The site on this target asks two things of a binder at once. Leucine and isoleucine side chains want nonpolar cover, while arginine, aspartate, serine and threonine lie close by and lose water when a partner settles over them. Glycines in the same surface leave little side chain to grip. A good partner has to bury the greasy parts and still answer the charges and hydroxyls.

The target is a bacterial anti-sigma factor antagonist, possibly just one domain of it. The binder is a 94-residue helical miniprotein.

Target sequence: MLEINIKGNSDFSMCRPSGEIDAYTVDEFRDALSSLATVSKLLIDLSDVPFMDSAGLGALIGSIRKAGENNGQIVVSCERESLLGLLKTTGFDQIVTVTESVNDALDVLGESQDR

Starting binder sequence: SRKRVINLIQELIHLIEFYMDIQEKGGKPSDSMKRIILQALEHLMKAVPDDEELRRLMEKVQELLRNDADDDVITEAMEELIEYLEEKLEELQQ

The two are predicted to dock like this:
């Protein structure tokens, strides 16, 4: 089961999936990202995603390419070393900024975590 | 299921487009990226076993990736596969 926490507004939103992202759960992930297509700045925090297969990576790539078409800004944060390694070895960080912490991602976006 | 097949097709297209983008920029897609695409191809083959044309197109890409074929040959095969996948996606989503 995939749970997705979204908070923010049309200027800045944070999307935090929790659970595995694969072909069985990716529809929920893609729908969540689609609902954020008009947000000016989007932080996708993958720190609670223990595993992402080819379907999950494909969805993430698709969302980032779509954001480029809309002139949106996306930053991805990932604290898990294994998933971060996958993102780097596949070259994903060549198309989007990937940070090792949410605070670094907020800095890139020029936002702060005022709860 | 029909939903699972749609997901597999959509995400495979994105992976292939990313692969080709790396090549167009003069890069060499990593072994990790090749393995991810090969995984996606295998998943789709299992999900749509009765489509002979799709199997032929996917097996061609698999062979070319496994043998490190020339970039032009890989790109041509990937473009042919994407064209078929987009047509199939339209049929499934109508």
């Amino acid at each position: 089961m995939l749970e997705i926490n979204i908070k923010g507004n049309s200027d800045f939103s944070m999307c935090r999936p929790s659970g595995e992202i694969d072909a069985y759960t990716v529809d929920e992930f893609r729908d969540a990202l689609s609902s954020l297509a008009t947000v000016s700045k989007l932080l996708i925090d993958l720190s609670d995603v223990p595993f992402m297969d080819s379907a999950g990576l494909g969805a993430l790539i698709g969302s980032i390419r779509k954001a480029g078409e809309n002139n949106g800004q996306i930053v991805v944060s990932c604290e898990r070393e294994s998933l971060l390694g996958l993102l780097k070895t596949t070259g994903f960080d060549q198309i989007v900024t990937v940070t090792e912490s949410v605070n670094d991602a907020l800095d890139v976006l020029g936002e702060s975590q005022d709860r | 299921s029909r939903k699972r097949v749609i997901n597999l097709i959509q995400e495979l297209i994105h992976l292939i487009e990313f692969y080709m983008d790396i090549q167009e920029k003069g890069g060499k897609p990593s072994d990790s990226m090749k393995r991810i695409i090969l995984q996606a191809l295998e998943h789709l083959m299992k999900a749509v076993p009765d489509d002979e044309e799709l199997r032929r197109l996917m097996e061609k890409v698999q062979e070319l990736l496994r043998n490190d074929a020339d970039d032009d040959v890989i790109t041509e095969a990937m473009e042919e596969l994407i064209e078929y996948l987009e047509e199939k996606l339209e049929e499934l989503q109508q």

All structures and binding effects here are computed from models, and no experiment has tested them. "The reference" means the best design so far, beginning with the starting binder. Each mutant carries one swap in the reference.

Problem: Glu11, in the binder's helix 1, forms a salt bridge with the target's Arg30, packs against Ala55, Gly58 and Ala59, and hydrogen-bonds to the backbone of Ala59. The swap is E11R. Does this mutant represent an improvement in binding to the target?

Solution: No, a large regression is predicted. Arg11 hydrogen-bonds to the target's Ser54 and packs on Ser54 and Ala55, but the salt bridge is gone. The likely reason is charge: arginine cannot pair with Arg30 as glutamate does. The reference stays as it is.

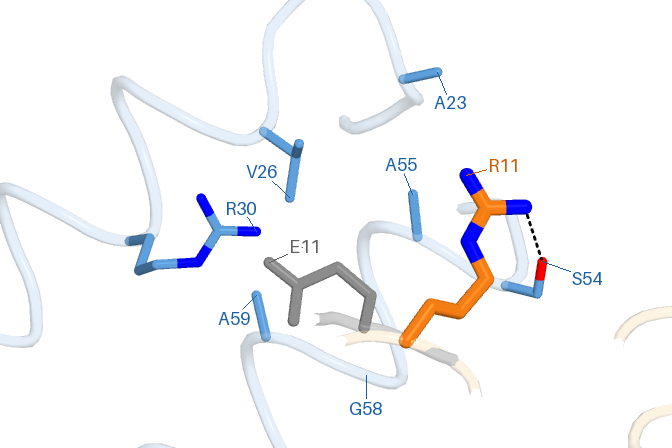
E11R, with the old side chain in gray, the new one in orange and the target's residues, including Arg30, Ser54 and Ala55, in blue. In every panel, a dashed line is a polar contact in that particular model; the text counts only contacts that most of the models share.

Problem: Ser32, in the binder's helix 2, hydrogen-bonds to the target's Thr89 and packs on it. The swap is S32V. Assess whether it damages binding to the target.

Solution: It doesn't; predicted binding is about the same. Val32 makes only slight contact with the target's Thr89 and Thr90, and the hydrogen bond disappears. Perhaps that bond, near the edge of the interface, is worth little overall. The swap is not carried forward.

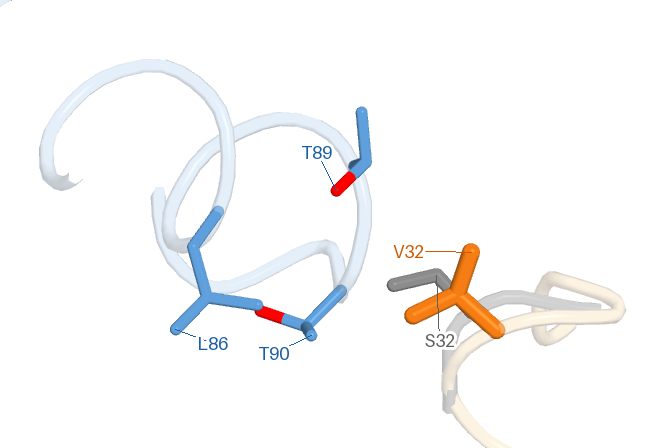
S32V beside the target's Leu86, Thr89 and Thr90.

Problem: Phe18, farther along the binder's helix 1, packs on the target's Ile61, Gly91 and Ile95. The swap is F18N. Compare the mutant with the reference: which binds the target more tightly?

Solution: The reference does, by a wide margin in the predictions. Asn18 has no reliably modelled position, so its contacts cannot be read. A plausible reason is polarity, since an amide is a poor replacement for a nonpolar ring beside isoleucines. Phe18 stays.

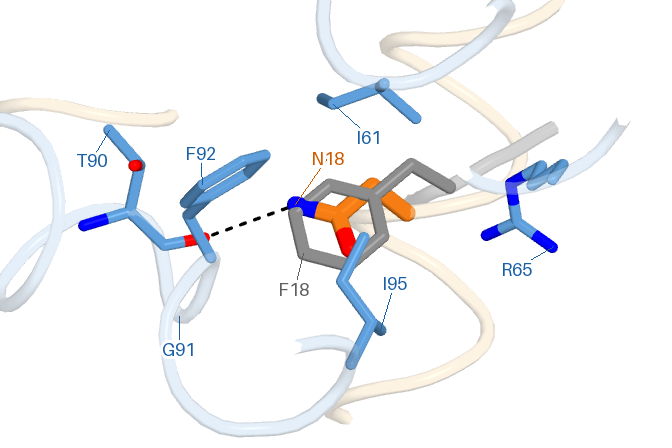
F18N near the target's Ile61, Gly91, Phe92 and Ile95.

Problem: Back at Ser32, with its hydrogen bond to the target's Thr89, the swap is S32G. Should I expect it to leave binding to the target intact, or change it?

Solution: Change it, much for the worse, according to the predictions. Gly32 barely meets the target's Thr89 and Thr90, yet Val32 does little more and holds its rank. Lost contact alone therefore doesn't explain the drop. Glycine's added backbone flexibility in a helix may contribute. The reference is unchanged.

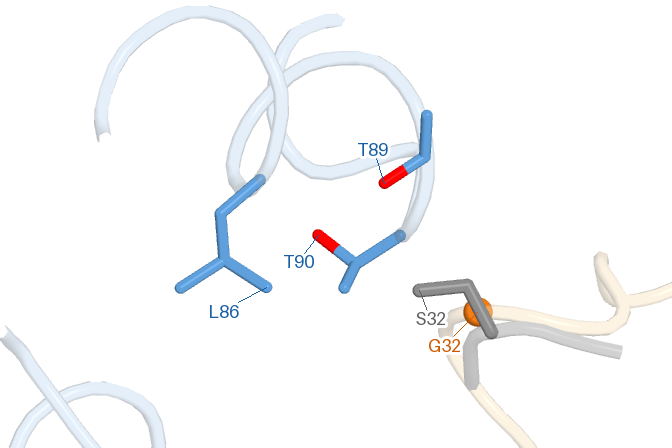
S32G beside the target's Leu86, Thr89 and Thr90.

Problem: Ala40, in the binder's helix 2, only grazes the target's Ser54. The swap is A40R. Can you tell me whether it improves or worsens binding to the target?

Solution: It worsens it, and the predicted loss is large. Arg40 packs on Ser54, but elsewhere Glu11 loses its packing on the target's Gly58, and Leu15 loses its packing on Ser54 and Gly58. The long side chain probably takes up room that its neighbors need. Ala40 stays.

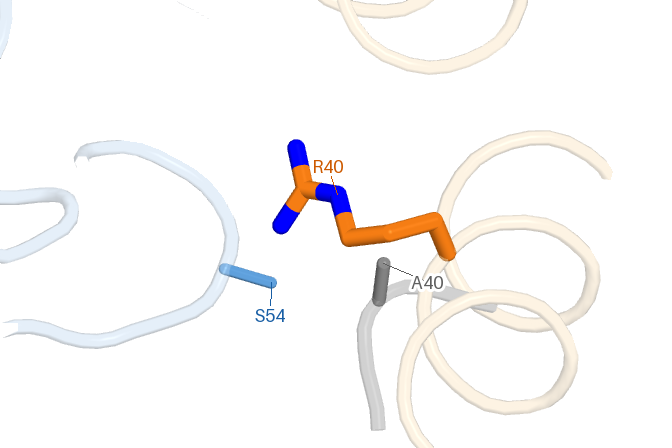
A40R against the target's Ser54.

Problem: Leu15, in the binder's helix 1, packs on the target's Ser54, Leu57 and Gly58. The swap is L15G. If you tried it in the binder, what outcome for binding would you anticipate?

Solution: A steep decline, by prediction. Gly15 has no dependable modelled contacts. Glycine has no side chain to cover the target's Leu57, so the loss of nonpolar burial is the likely reason. The reference keeps Leu15.

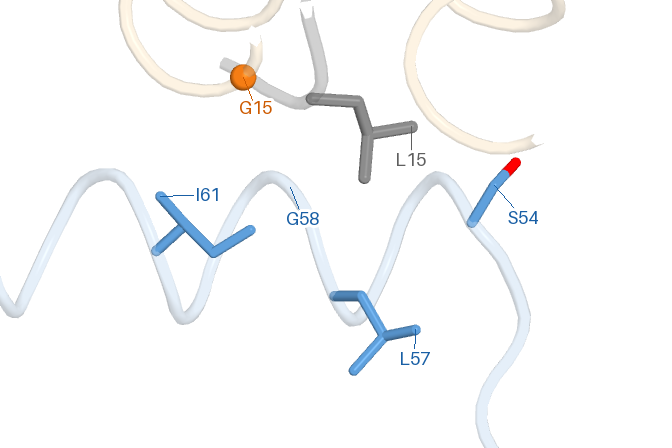
L15G near the target's Ser54, Leu57, Gly58 and Ile61.

Problem: Phe18 comes up again, packing on the target's Ile61, Gly91 and Ile95. This time the swap is F18L. Does the mutant represent an improvement in binding to the target?

Solution: Yes, a predicted improvement. Leu18 packs on Ile61 alone, and His14 loses its hydrogen bond to the backbone of the target's Gly58, while Asn7 gains packing on Arg30. The contact list doesn't explain the gain. Leucine may simply fit better while staying nonpolar, as asparagine does not. F18L is carried forward into the reference.

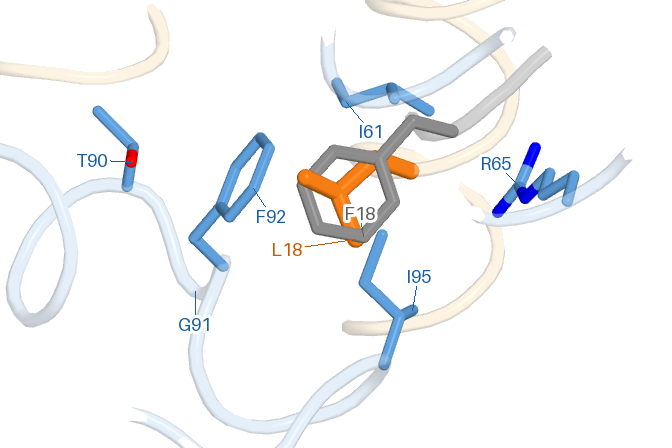
F18L near the target's Ile61, Gly91, Phe92 and Ile95.

Problem: His14, in the binder's helix 1, now packs on the target's Gly58, Ile61 and Gly62. The swap is H14N. Assess whether it damages binding to the target.

Solution: It doesn't; binding is predicted to improve. Asn14 hydrogen-bonds to the backbone of Gly58 and still packs on Gly58 and Ile61. A smaller polar side chain that satisfies the backbone there is a reasonable explanation. H14N joins F18L in the reference.

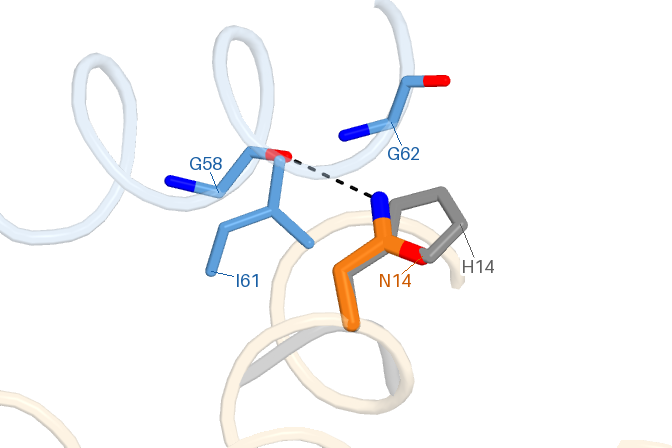
H14N against the target's Gly58, Ile61 and Gly62.

Problem: Leu15 still packs on the target's Ser54, Leu57 and Gly58. The swap is L15K. Compare the mutant with the reference: which binds the target more tightly?

Solution: The reference does, and the predicted gap is large. Lys15 has no trustworthy modelled placement. Putting a positive charge where a nonpolar side chain covers Leu57 is probably costly. Leu15 remains.

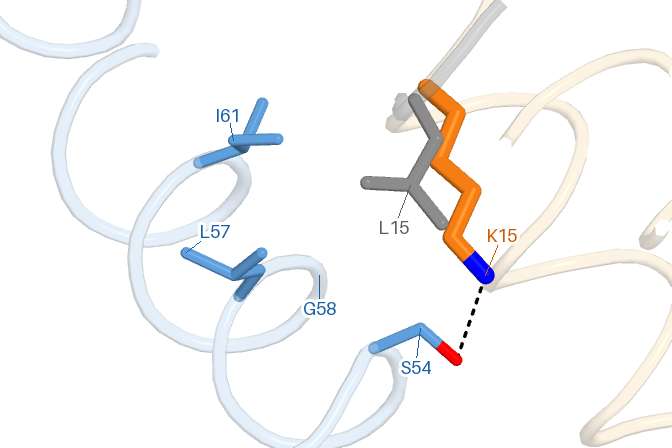
L15K near the target's Ser54, Leu57, Gly58 and Ile61.

Problem: His43, in the binder's helix 2, makes only faint contact with the target's Asp53 and Ser54. The swap is H43Y. Should I expect it to leave binding to the target intact, or change it?

Solution: Change it, for the better, in the predictions. Tyr43 packs on the target's Ala23 and Asp53 and hydrogen-bonds to Asp53. Ala40 also gains a hydrogen bond from its own backbone to Ser54, though Leu18 loses packing on Gly91. Tyrosine likely helps by offering both an aromatic surface and a hydroxyl. The reference now carries F18L, H14N and H43Y.

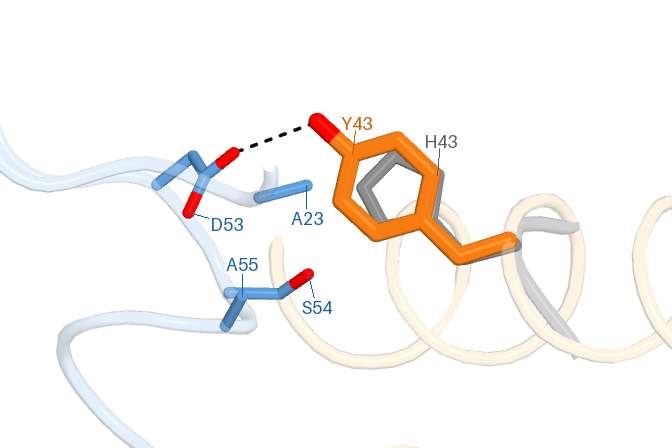
H43Y beside the target's Ala23, Asp53 and Ser54.

Problem: Ile36, in the binder's helix 2, packs on the target's Ser54 and Leu57. The swap is I36F. Can you tell me whether it improves or worsens binding to the target?

Solution: Neither; it looks neutral in the predictions. Phe36 keeps both contacts and adds packing on the target's Asp53 and Leu86. Both side chains are nonpolar, which may be what matters most here, and the extra contact brings no visible gain. Ile36 stays in the reference.

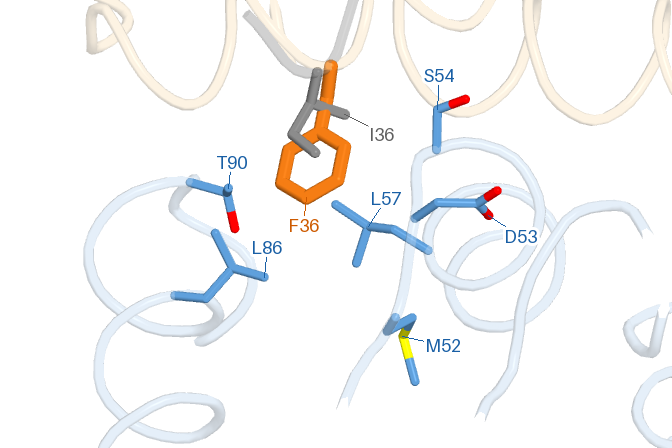
I36F among the target's Asp53, Ser54, Leu57 and Leu86.

Problem: Tyr43 packs on the target's Ala23 and Asp53 and hydrogen-bonds to Asp53. The swap is Y43R. If you tried it in the binder, what outcome for binding would you anticipate?

Solution: A severe decline, as modelled. Arg43 hydrogen-bonds to the target's Ser54 but does not pair with Asp53, despite the opposite charges. Elsewhere, Glu11 loses its salt bridge with Arg30, while Lys3 gains one with Asp27. Losing the aromatic packing probably contributes. Tyr43 stays.

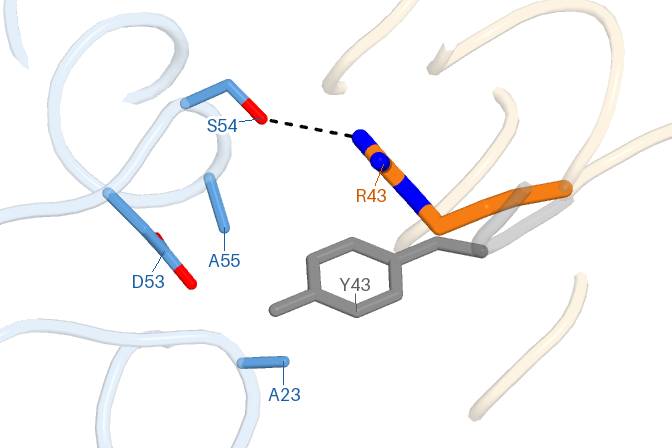
Y43R beside the target's Ala23, Asp53 and Ser54.

Problem: In the present reference, Leu15 packs on the target's Ser54, Leu57, Gly58 and Ile61. The swap is L15M, which keeps the side chain nonpolar. Does the mutant represent an improvement in binding to the target?

Solution: No, a marked regression is predicted. Met15 keeps its packing on Leu57 and Gly58 but loses Ser54 and Ile61. Nonpolar character alone doesn't seem to be enough; leucine's shape probably matters too. The reference is unchanged.

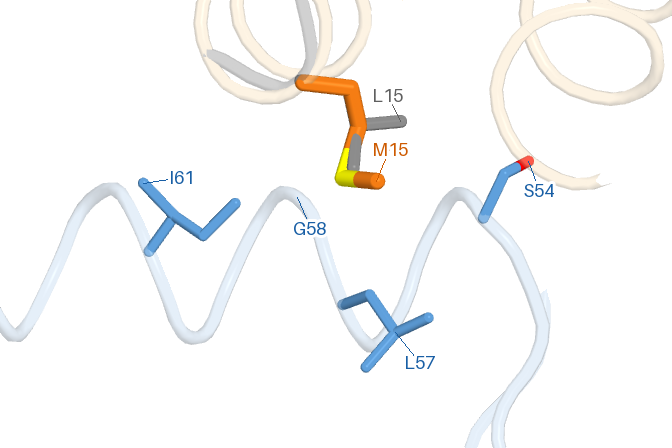
L15M near the target's Ser54, Leu57, Gly58 and Ile61.

Problem: Asn7, near the start of the binder's helix 1, packs on the target's Arg30. The swap is N7D. Assess whether it damages binding to the target.

Solution: It doesn't; binding is predicted to hold steady. Asp7 forms a salt bridge with Arg30 but also sits close to the target's Asp27, which carries the same negative charge. Attraction and repulsion may roughly cancel. Asn7 stays in the reference.

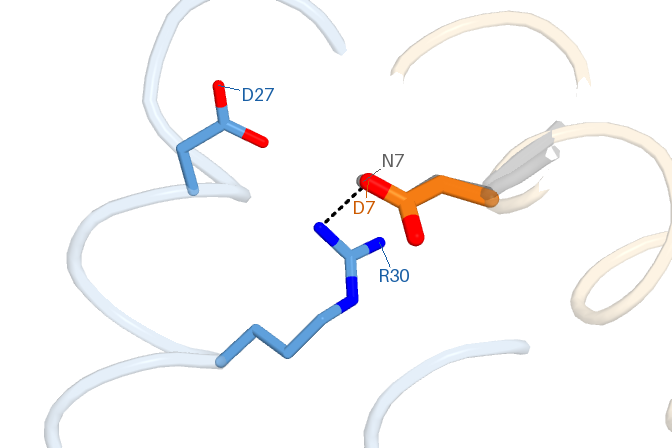
N7D between the target's Asp27 and Arg30.

Problem: Ser32 now only skims the target's Leu86, Thr89 and Thr90. The swap is S32N. Compare the mutant with the reference: which binds the target more tightly?

Solution: Neither; they look equivalent in the predictions. Asn32 packs on Leu86 and hydrogen-bonds to Thr89. As with valine, changing the contacts here hardly moves the result, perhaps because this spot contributes little. Ser32 stays.

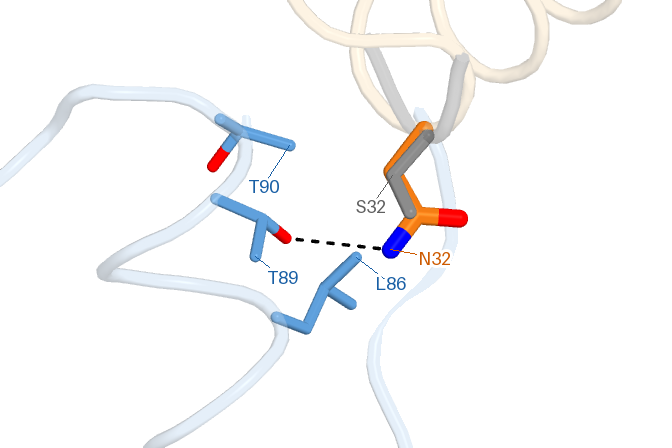
S32N beside the target's Leu86, Thr89 and Thr90.

Problem: Gln39, in the binder's helix 2, packs on the target's Ser54 and hydrogen-bonds to both its side chain and its backbone. The swap is Q39R. Should I expect it to leave binding to the target intact, or change it?

Solution: Change it, greatly for the worse, the predictions say. Arg39 has no lasting contact with the target, and Ile36 loses its packing on Leu57. The lost hydrogen bonds to Ser54 are the likeliest cause. Gln39 stays.

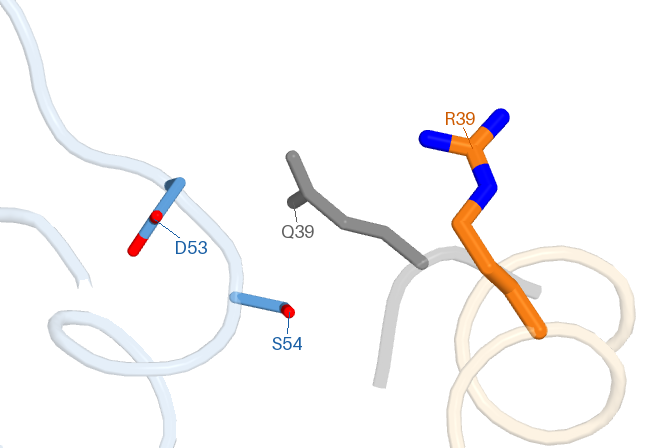
Q39R near the target's Asp53 and Ser54.

Problem: E11R returns, now in a reference with three swaps. Here Glu11 has its salt bridge with the target's Arg30 and packs on Ala55 and Gly58. Can you tell me whether the swap improves or worsens binding to the target?

Solution: It worsens it, again by a large predicted margin. Arg11 hydrogen-bonds to Ser54 and packs on Ser54 and Ala55, while Leu15 loses its packing on Ser54 and Gly58. The same charge argument applies: arginine gives up the pairing with Arg30. Glu11 stays.

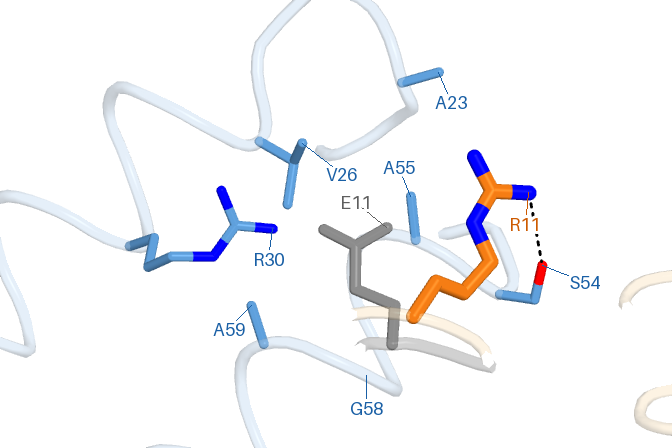
E11R in the later reference, near the target's Arg30, Ser54, Ala55 and Gly58.

Problem: Leu15 packs on the target's Ser54, Leu57, Gly58 and Ile61. The swap is L15W. If you tried it in the binder, what outcome for binding would you anticipate?

Solution: A sharp decline, by prediction. Trp15 packs on Leu57, Gly58, Ile61 and Thr90 and hydrogen-bonds to the backbone of Ser54, yet Glu11 loses its salt bridge with Arg30. The large ring system probably disturbs its neighbors. The reference keeps Leu15.

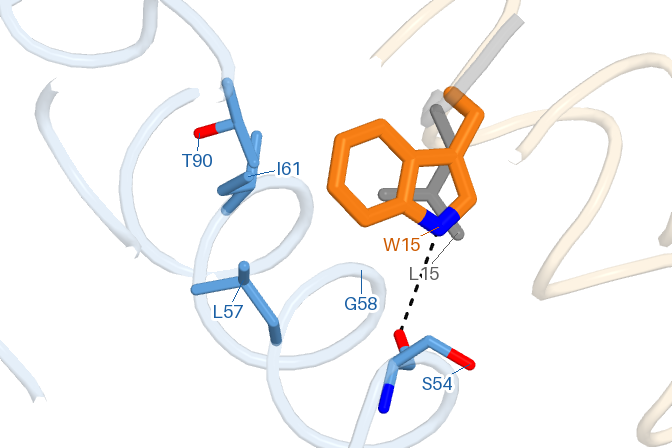
L15W among the target's Ser54, Leu57, Gly58, Ile61 and Thr90.

The best design overall is therefore the starting binder with F18L, H14N and H43Y, and it is predicted to bind far better than the start.

Final binder sequence: SRKRVINLIQELINLIELYMDIQEKGGKPSDSMKRIILQALEYLMKAVPDDEELRRLMEKVQELLRNDADDDVITEAMEELIEYLEEKLEELQQ

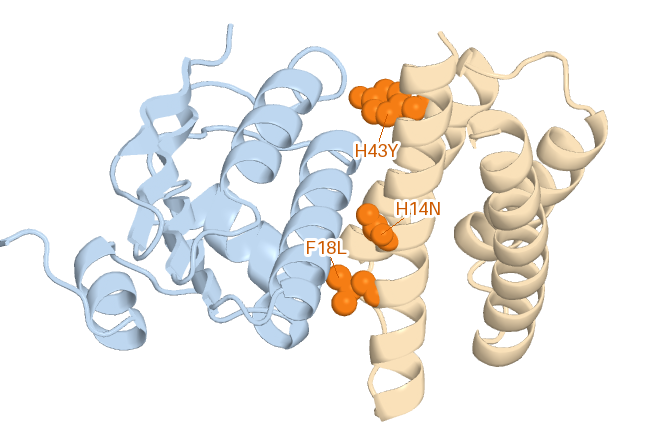
The whole final complex, with the target in pale blue, the binder in pale orange and the side chains that differ from the start as orange spheres.

What does this target want from a binder? The predictions favor leucine at binder position 15, over the target's Leu57, Gly58 and Ile61; glycine, lysine, methionine and tryptophan all fall far behind. Position 18 also favors leucine, with phenylalanine weaker and asparagine much worse.

Polar partners matter around that core. Position 11 favors a negative charge facing the target's Arg30, and arginine fails there twice. Position 39 favors glutamine for Ser54, and position 14 favors asparagine over histidine near Gly58. Position 43 favors tyrosine beside Ala23 and Asp53, over both histidine and arginine.

Some positions are more forgiving. Position 36 accepts isoleucine or phenylalanine, and position 7 asparagine or aspartate. Position 32 tolerates serine, valine or asparagine, but not glycine. Position 40 favors a small alanine over arginine.

The predictions advise against arginine at positions 11, 39, 40 and 43, and against polar or charged replacements for the leucines at 15 and 18. They also warn against counting contacts: several mutants gain some and still fall behind.